The target is a methyltransferase small domain-containing protein from Lactobacillales, and the sequence used may cover just one domain. The binding site lay mainly along its N-terminal strands and loops, with contributions from more distant segments, including a helix near the C-terminus.

Target sequence: MQVTLQTGERINTMYGDQIKIIQSNEVFSFSIDAVLLAHFIEPRKGGRGLTVDLGTGNGAIALFIAHKVVGQIVGVEIQARLADMATRSVKLNKLDDKITIINDDMRNIFSNVQPGKAEMVVANPPYFRIDSQQTVLKENPYYAIARHELKADLALVTQTANKLLKNKGHFYMVHRPDRLFEILAALQRAHLYPKRLQFIYPKPASEANMVLIDAIKDGDSTGARILPPLTIHEKDGQYQQAILDIYQGRQ

The binder was a nanobody of 118 residues, numbered sequentially rather than by an antibody scheme.

Starting design: EVQLQESGGGLVQAGGSLRLSCAASGSPISRLLVGWYRQAPGKQREVVAVILTDGDTAYVDSVKGRFTISRDNAKNTVYLQMNSLKPEDTAVYYCNVLPGIFESPGEWGKGTLVTVSS

A model of the two together, with the target as the first chain:
């Protein structure tokens, strides 16, 4: 098989060369949040059901969870350039029988996916606040488009997830802890009840800068677990061993 | 530890052909994901072609159909056959193992210069 790369693209590996992914600094590169979210996901019933990745970007999360699931994965990405990168990465890994990339707005997902059929829905929405619009207008055009076109409206993402999910299906999201109240309110309005939260810290004695959330459609409103914290770096800036183990596929 | 060494560069006229070699030591080439890269003056190093352990390949669009990456396991060597060369292909060519997503690339060799005259 032969895959075409565009100028400025590169191939990186994950899980000891088991996963290959196309990236571009000028267009799209995933961040550690995608890796941590993929690690955080715990498929039920052996991962046999449908998984939907809302705003899949270059397909990172879909690729990283493919080994955890037997069922189909659908990634939705509004930007054609990113959806094309994701599709080529899927082909590069010979996962095109398991992972389908749809270039469309997530508002149109039900043209391709039947409501109420997903066991898992995953989202890594943009973190940036809209009130900083002037900083958005000067930068990378793909980044500016993502913030404008794919703005993480928590209501849109959580309500779309609710409609996709089976009863008791799981919604997984990574977001900023400084918006935690807003996040929990949006989840509640969408009938998504948190079961696990994990806060991520950039270094020891710092404030958390990411939160991973596992919520259940029509789940119990009590019993949420706040998991032990995960710290990314030592004080000297080196990755902690737990993070290196995640990158290499070790536990 | 894997070490990779490039050779086979030179001066060639447009439309000509050249074959680059990437000789490996310290590990069987059959277990490596190897890429050919190039860096033209004043530009960033870019991937040109990749060969995977199963023999599947990837090419940057500008060389697709003109360049062929291949592997000879007995000689522990990856080749880049470059046909229909253009002046735009003038660069120093490097081979390296594909890096993990948060790893720095392995140490770069000296590369091999390819100059395509018009």
């Amino acid at each position: 098989m032969q895959v075409t790369l565009q100028t400025g693209e590169r191939i990186n590996t994950m899980y000891g060369d088991q996963i290959k992914i196309i990236q571009s600094n000028e267009v799209f590169s995933f961040s550690i949040d995608a890796v941590l979210l993929a690690h955080f996901i715990e498929p039920r019933k052996g991962g046999r059901g449908l998984t939907v990745d809302l705003g899949t970007g270059n397909g990172a999360i879909a690729l990283f969870i493919a080994h955890k699931v037997v069922g189909q994965i659908v990634g939705v990405e509004i930007q054609a350039r990113l959806a094309d990168m994701a599709t080529r990465s899927v082909k590069l890994n010979k996962l095109d029988d398991k992972i389908t990339i749809i270039n469309d707005d997530m508002r149109n997902i039900f043209s391709n996916v039947q409501p109420g059929k997903a066991e898992m829905v995953v989202a890594n929405p943009p973190y940036f606040r809209i009130d900083s619009q002037q900083t958005v207008l000067k930068e990378n055009p793909y980044y500016a488009i993502a913030r404008h076109e794919l703005k993480a409206d928590l209501a849109l993402v959580t309500q779309t997830a609710n409609k996709l999910l089976k009863n008791k299906g799981h919604f997984y999201m990574v977001h900023r802890p400084d918006r935690l109240f807003e996040i929990l309110a949006a989840l509640q309005r969408a009938h998504l009840y948190p079961k696990r939260l994990q806060f991520i810290y950039p270094k020891p004695a710092s404030e958390a800068n990411m939160v991973l959330i596992d919520a259940i459609k029509d789940g119990d409103s009590t019993g949420a677990r706040i998991l032990p914290p995960l710290t990314i770096h030592e004080k000297d800036g080196q990755y902690q061993q737990a993070i290196l183990d995640i990158y290499q596929g070790r536990q | 530890e894997v070490q990779l060494q490039e050779s086979g560069g030179g001066l060639v006229q447009a439309g000509g052909s050249l074959r680059l070699s990437c000789a490996a030591s310290g590990s069987p080439i059959s277990r490596l994901l190897v890429g050919w890269y190039r860096q033209a003056p004043g530009k960033q190093r870019e991937v040109v072609a990749v060969i995977l352990t199963d023999g599947d390949t990837a090419y940057v669009d500008s060389v697709k159909g003109r360049f062929t990456i291949s592997r000879d396991n007995a000689k522990n060597t990856v080749y880049l056959q470059m046909n229909s060369l253009k002046p735009e292909d003038t660069a120093v060519y490097y081979c390296n193992v594909l890096p993990g997503i948060f790893e720095s690339p392995g140490e770069w060799g000296k590369g091999t210069l390819v100059t395509v005259s018009s």

All structures and outcomes here came from computational prediction, and none was measured in an assay. Each candidate carried one or two swaps in the binder and was compared with the baseline, meaning the best design up to that point.

## Candidate 1: Leu98Ile

Leu98, in the binder's CDR3 loop, packed against the target's Ile11. The predicted verdict on Leu98Ile was an impaired binder. Isoleucine still touched Ile11, so the contacts did not explain the loss. Its branch sits closer to the backbone than leucine's and may have fitted less comfortably.

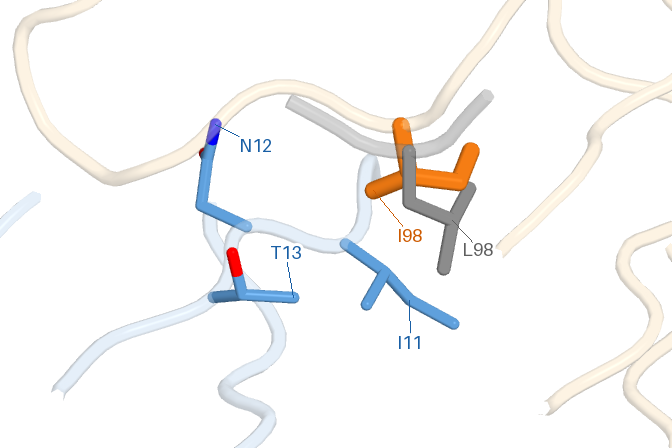
Leu98Ile beside target Ile11, Asn12 and Thr13, with the old side chain gray, the new one orange and target residues blue. Each close-up shows one of several predicted models, with close polar atoms joined by dashes; a bond that most other predictions lack is treated as absent in the text.

## Candidate 2: Ala58Met and Phe102Trp

Ala58 in CDR2 rested on the target's Val3 and Leu5, while Phe102 in CDR3 lay against its Ile32 and Tyr247. Binding-wise, the double variant was predicted to be impaired.

Met58 touched Val3, Ile11 and Leu92, and Trp102 touched Tyr239 and Tyr247. The binder's Asp56 and Thr57 both lost their hold on target Met1. Extra bulk may have shifted CDR2, but neither swap could be blamed individually.

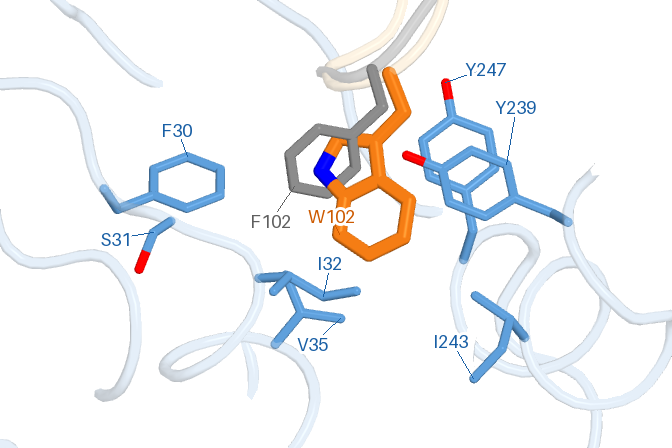
Phe102Trp among target residues including Ile32, Tyr239 and Tyr247.

## Candidate 3: Thr57His

Thr57 in CDR2 formed backbone-to-backbone hydrogen bonds with the target's Met1 and Val3. With Thr57His in place, the binder was expected to bind far more loosely. Histidine kept the Val3 bond and packed against Gln2, but the Met1 bond disappeared. Threonine favors an extended backbone, which probably helped the two chains pair here.

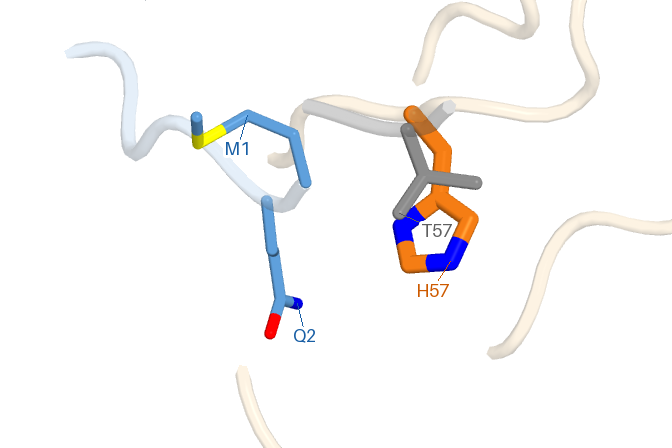
Thr57His next to target Met1 and Gln2.

## Candidate 4: Phe102Leu

This swap changed only Phe102, the ring lying against target Ile32 and Tyr247. The prediction for Phe102Leu was an improved binder, and it became the baseline.

Leucine kept both partners and added Tyr239. The binder's Ile101 also reached target Phe64, and its Glu103 packed against and hydrogen-bonded to Tyr247. A smaller hydrophobic side chain may have let the loop settle more snugly.

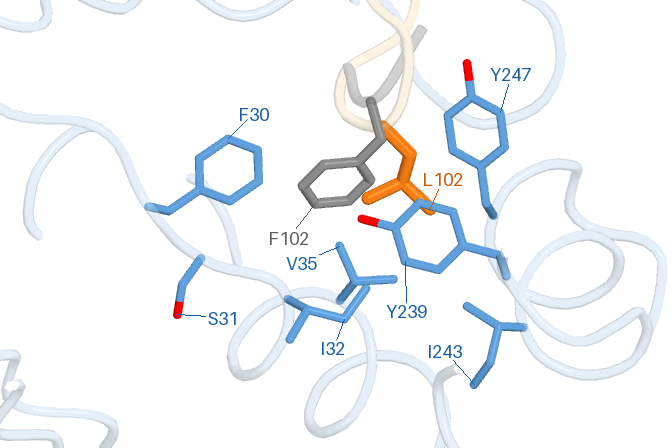
Phe102Leu with target Ile32, Tyr239, Tyr247 and their neighbors.

## Candidate 5: Gly100Ser

Gly100 in CDR3 only grazed the target's Asn12, Thr13 and Tyr247. In terms of predicted binding, Gly100Ser was an improvement, and it joined Leu102 in the baseline.

Serine merely brushed Asn12 and Thr13. The binder's Leu98 gained contact with Thr13, but Asp61 lost its packing on Thr4, Leu102 left Ile32, and Glu103 lost its hydrogen bond to Tyr247. These changes offered no clear explanation, though replacing a flexible glycine may have steadied the loop.

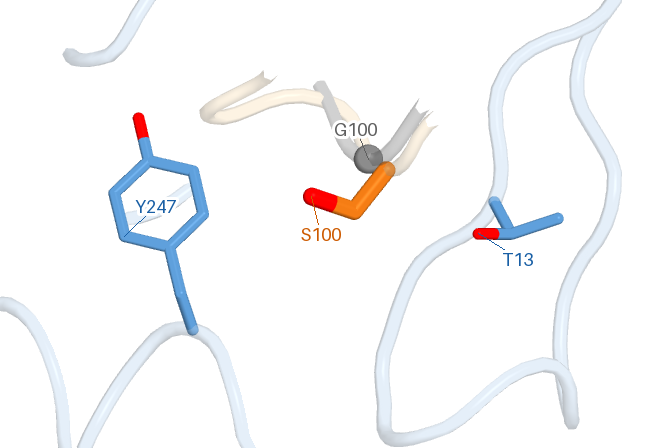
Gly100Ser near target Thr13 and Tyr247.

## Candidate 6: Pro99Leu

Pro99 in CDR3 used its backbone to hydrogen-bond with target Asn12 and the backbone of Thr13. Once Pro99Leu was introduced, the modelled binding became much weaker. Both bonds survived, leaving the drop unexplained by contacts. Proline's ring restricts the backbone and may have held the loop ready for pairing.

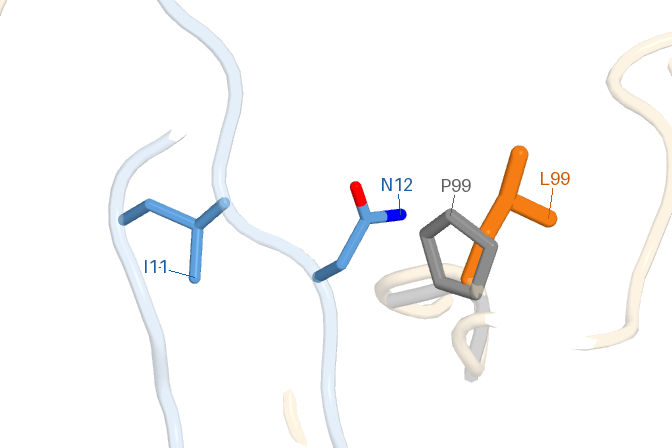
Pro99Leu alongside target Ile11 and Asn12.

## Candidate 7: Glu103Asp

In the current baseline, Glu103 of CDR3 had no consistent contact with the target. The computed verdict on Glu103Asp was a roughly equivalent binder, so glutamate stayed. Aspartate found no steady partner either. Shortening an unengaged side chain while keeping its charge apparently mattered little.

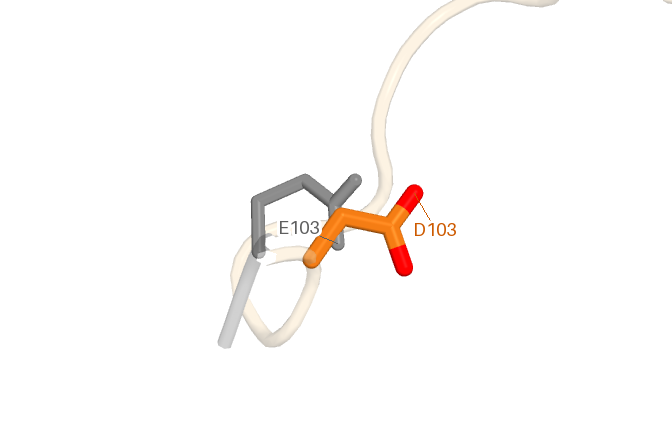
Glu103Asp, with no target residue close enough to be drawn.

## Candidate 8: Asp54Glu

Asp54 in CDR2 formed a salt bridge with the target's Lys94. Predicted binding was essentially unchanged by Asp54Glu, and aspartate was retained. The longer glutamate made only glancing contact with Lys94. That suggested the bridge contributed little, or that a nearby negative charge was enough.

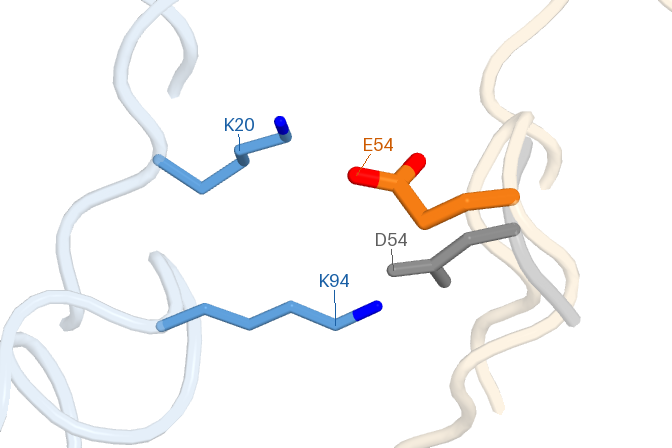
Asp54Glu near target Lys20 and Lys94.

## Candidate 9: Ile101Tyr

Ile101 in CDR3 packed against the target's Asn12, Phe30 and Tyr247, and its backbone bonded to that of Thr13. Carrying Ile101Tyr, the binder was predicted to hold the target far more loosely. The complex could not be modelled with confidence, so no new contacts could be read. The large ring probably did not fit the space that isoleucine filled.

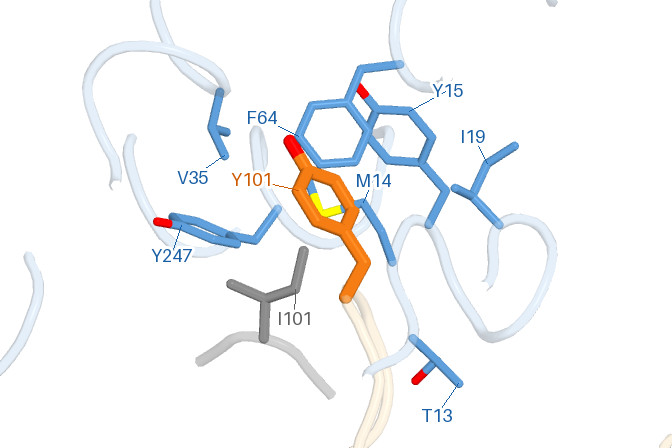
Ile101Tyr overlaid on the baseline's pose, near target Met14, Val35, Phe64 and Tyr247.

## Candidate 10: Val50Ala

Val50 in CDR2 leaned on target Ile11, which the binder's Leu98 also touched. Val50Ala came out as a severely impaired binder in the prediction. No reliable arrangement of the two proteins emerged. Trimming valine to a methyl group may have left a gap in the hydrophobic packing around Ile11.

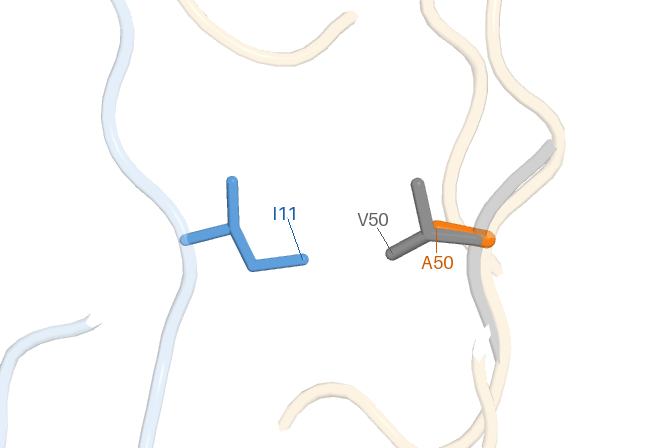
Val50Ala overlaid on the baseline's pose, facing target Ile11.

## Candidate 11: Leu33Ile

Leu33 in CDR1 lay against the target's Asp17 and Lys20, charged residues whose carbon atoms can still offer a packing surface. As for binding, Leu33Ile was computed to be greatly impaired.

Isoleucine kept Asp17 but lost Lys20. Elsewhere in the binder, Leu98 lost Thr13 and Asp61 regained Thr4. Leucine's forked tip seemed to span this patch in a way its isomer could not.

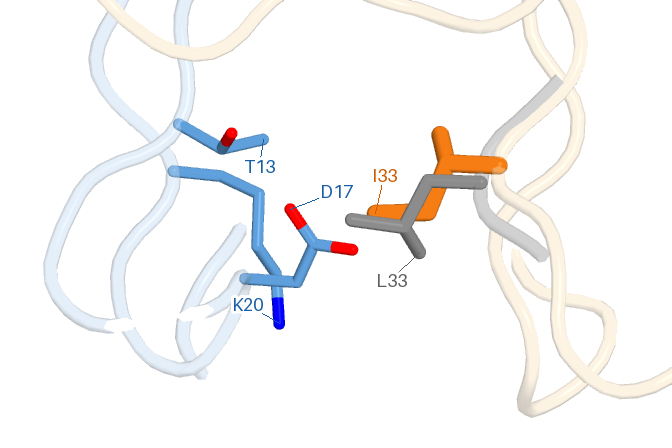
Leu33Ile with target Thr13, Asp17 and Lys20.

## Candidate 12: Asp56Trp

Asp56 in CDR2 packed on target Met1, hydrogen-bonded to its backbone and formed a salt bridge with Lys94. With Asp56Trp, the binder was expected to grip the target much more weakly. Its placement was too uncertain to describe. Tryptophan removed the negative charge and added considerable bulk, and either could have been responsible.

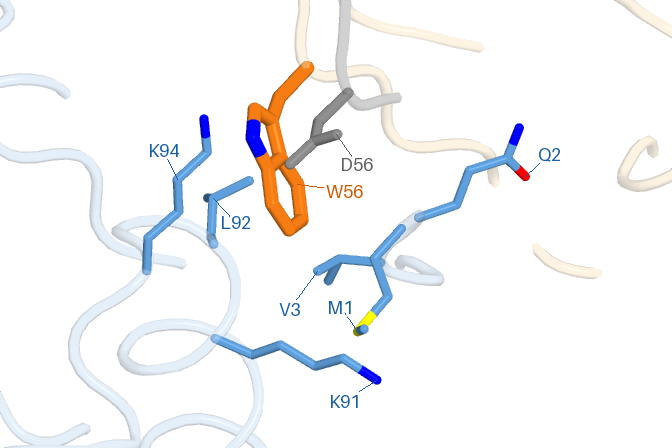
Asp56Trp near target residues including Met1, Leu92 and Lys94.

## Candidate 13: Ser100Tyr

Ser100 in CDR3 lay only lightly against the target's Asn12 and Thr13. The modelled verdict on Ser100Tyr was an impaired binder.

Yet tyrosine packed on Thr13, Met14 and Gln248 and hydrogen-bonded to the backbones of Tyr15, Gly16 and Tyr247, while the binder's Asp61 regained Thr4. More contacts did not mean a better design. Accommodating the ring may have strained a loop better suited to a small residue here.

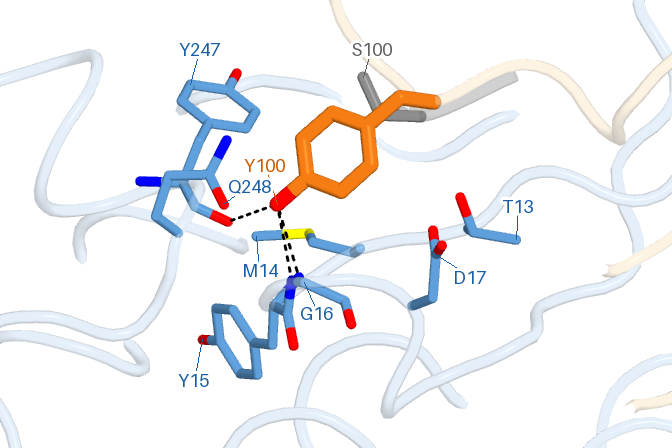
Ser100Tyr beside target Thr13 through Asp17, Tyr247 and Gln248.

## Candidate 14: Val50Lys and Thr57Ser

Both swaps fell in CDR2, where Val50 packed on target Ile11 and Thr57 paired with the backbones of Met1 and Val3. Binding-wise, the combination was predicted to be severely impaired, and it yielded no trustworthy model of the complex. A charge against hydrophobic Ile11 was a plausible cause, but serine's weaker preference for strands may also have mattered, and the swaps were not tested separately.

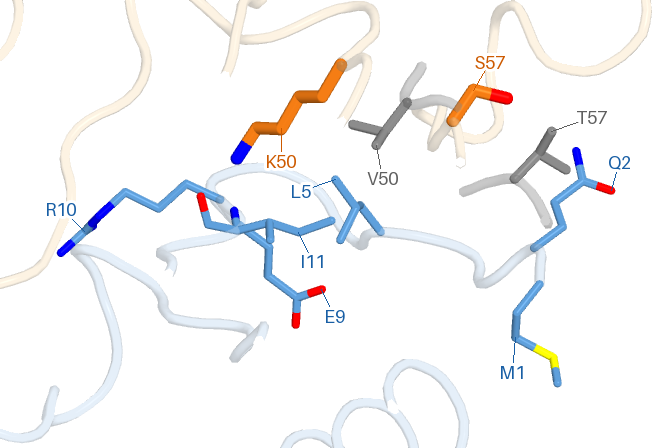
Val50Lys and Thr57Ser with target residues including Met1, Gln2 and Ile11.

## Candidate 15: Leu98Trp

Leu98 in CDR3 by now touched both Ile11 and Thr13 of the target. After the Leu98Trp swap, predicted binding was far looser, and the binder could not be placed with confidence. Together with the earlier isoleucine result, this suggested a space sensitive to both size and shape, where hydrophobicity alone was insufficient.

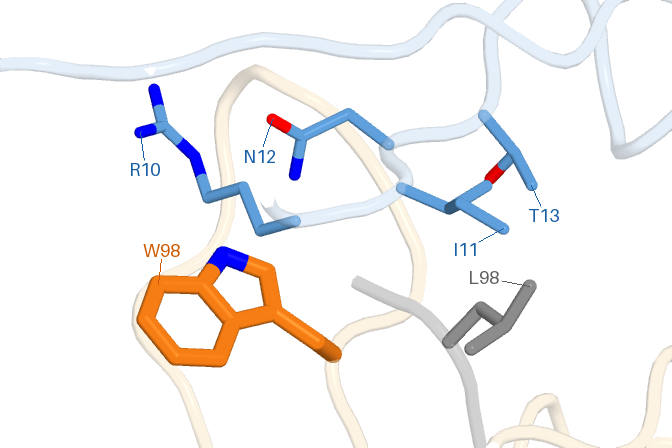
Leu98Trp along target Arg10 through Thr13.

## Candidate 16: Ile101Gln

This swap put a polar amide in place of CDR3's Ile101, which packed against target Asn12, Phe30 and Tyr247 and paired with the Thr13 backbone. The prediction for Ile101Gln was a greatly impaired binder, with no dependable bound structure. Since tyrosine had also fared badly, the position appeared to need a side chain that was both compact and nonpolar.

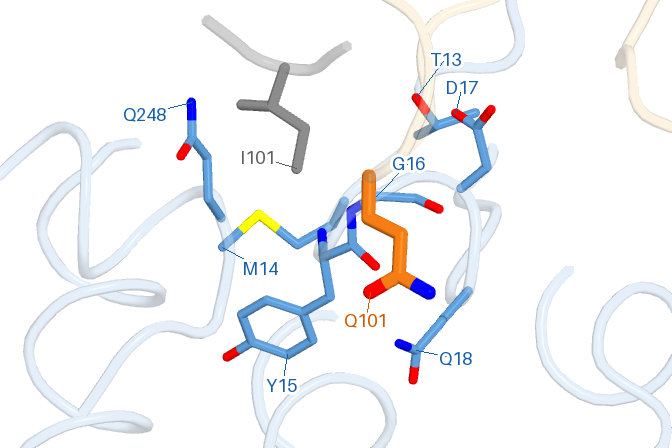
Ile101Gln overlaid on the baseline's pose, near target Thr13 through Gln18 and Gln248.

## Candidate 17: Tyr59Met and Leu102Ile

Tyr59 in CDR2 packed on the target's Gln2 and bonded backbone-to-backbone with Val3 and Leu5. Leu102 in CDR3 touched its Tyr239 and Tyr247. Computed binding improved with this pair, and both swaps entered the baseline.

Met59 preserved the tyrosine's contacts, while Ile102 kept only Tyr247. The binder's Thr57 gained a hydrogen bond to Gln2, and its Lys64 stopped packing on Thr4. The new bond may have helped, but the gain could not be assigned to either swap alone.

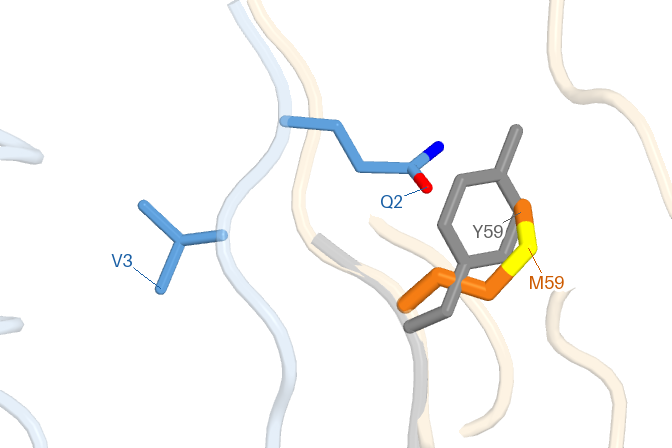
Tyr59Met beside target Gln2 and Val3.

## What the target wants from a binder

Candidate 17 was the best design overall. It differed from the start by Tyr59Met, Gly100Ser and Phe102Ile, the last reached through leucine. It was predicted to bind far better than the starting design, with a confidently modelled interface.

Final design: EVQLQESGGGLVQAGGSLRLSCAASGSPISRLLVGWYRQAPGKQREVVAVILTDGDTAMVDSVKGRFTISRDNAKNTVYLQMNSLKPEDTAVYYCNVLPSIIESPGEWGKGTLVTVSS

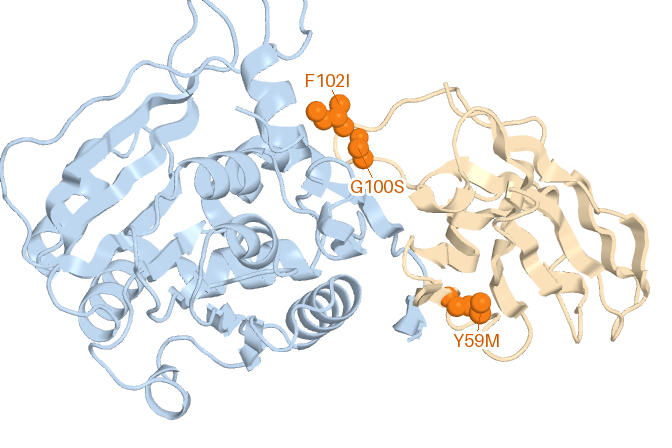
The whole final complex, with the target pale blue, the binder pale orange and side chains that differ from the start as orange spheres.

The predictions favored a binder that paired its backbone with the target in two places: Thr57, Met59 and Asp61 along the target's Met1 to Leu5, and Pro99 and Ile101 at its Thr13. Threonine at 57 and proline at 99 were worth keeping, probably for the backbone shapes they supported.

Around these pairings, the models preferred closely fitted aliphatic side chains: Val50 and Leu98 on target Ile11, Leu33 on Asp17 and Lys20, Ile101 against Met14, Phe30 and Tyr247, and leucine or isoleucine at 102 against Tyr247. Binder position 100 did best with serine, and position 56 with aspartate facing target Met1 and Lys94. Positions 54 and 103 tolerated either acidic residue.

The predictions argued against large aromatic rings at binder positions 56, 98, 100 and 101, a polar residue at 101, and shrinking Val50. Even exchanging leucine for isoleucine was costly at 33 and 98, so a precise fit appeared to matter more than added bulk or extra contacts.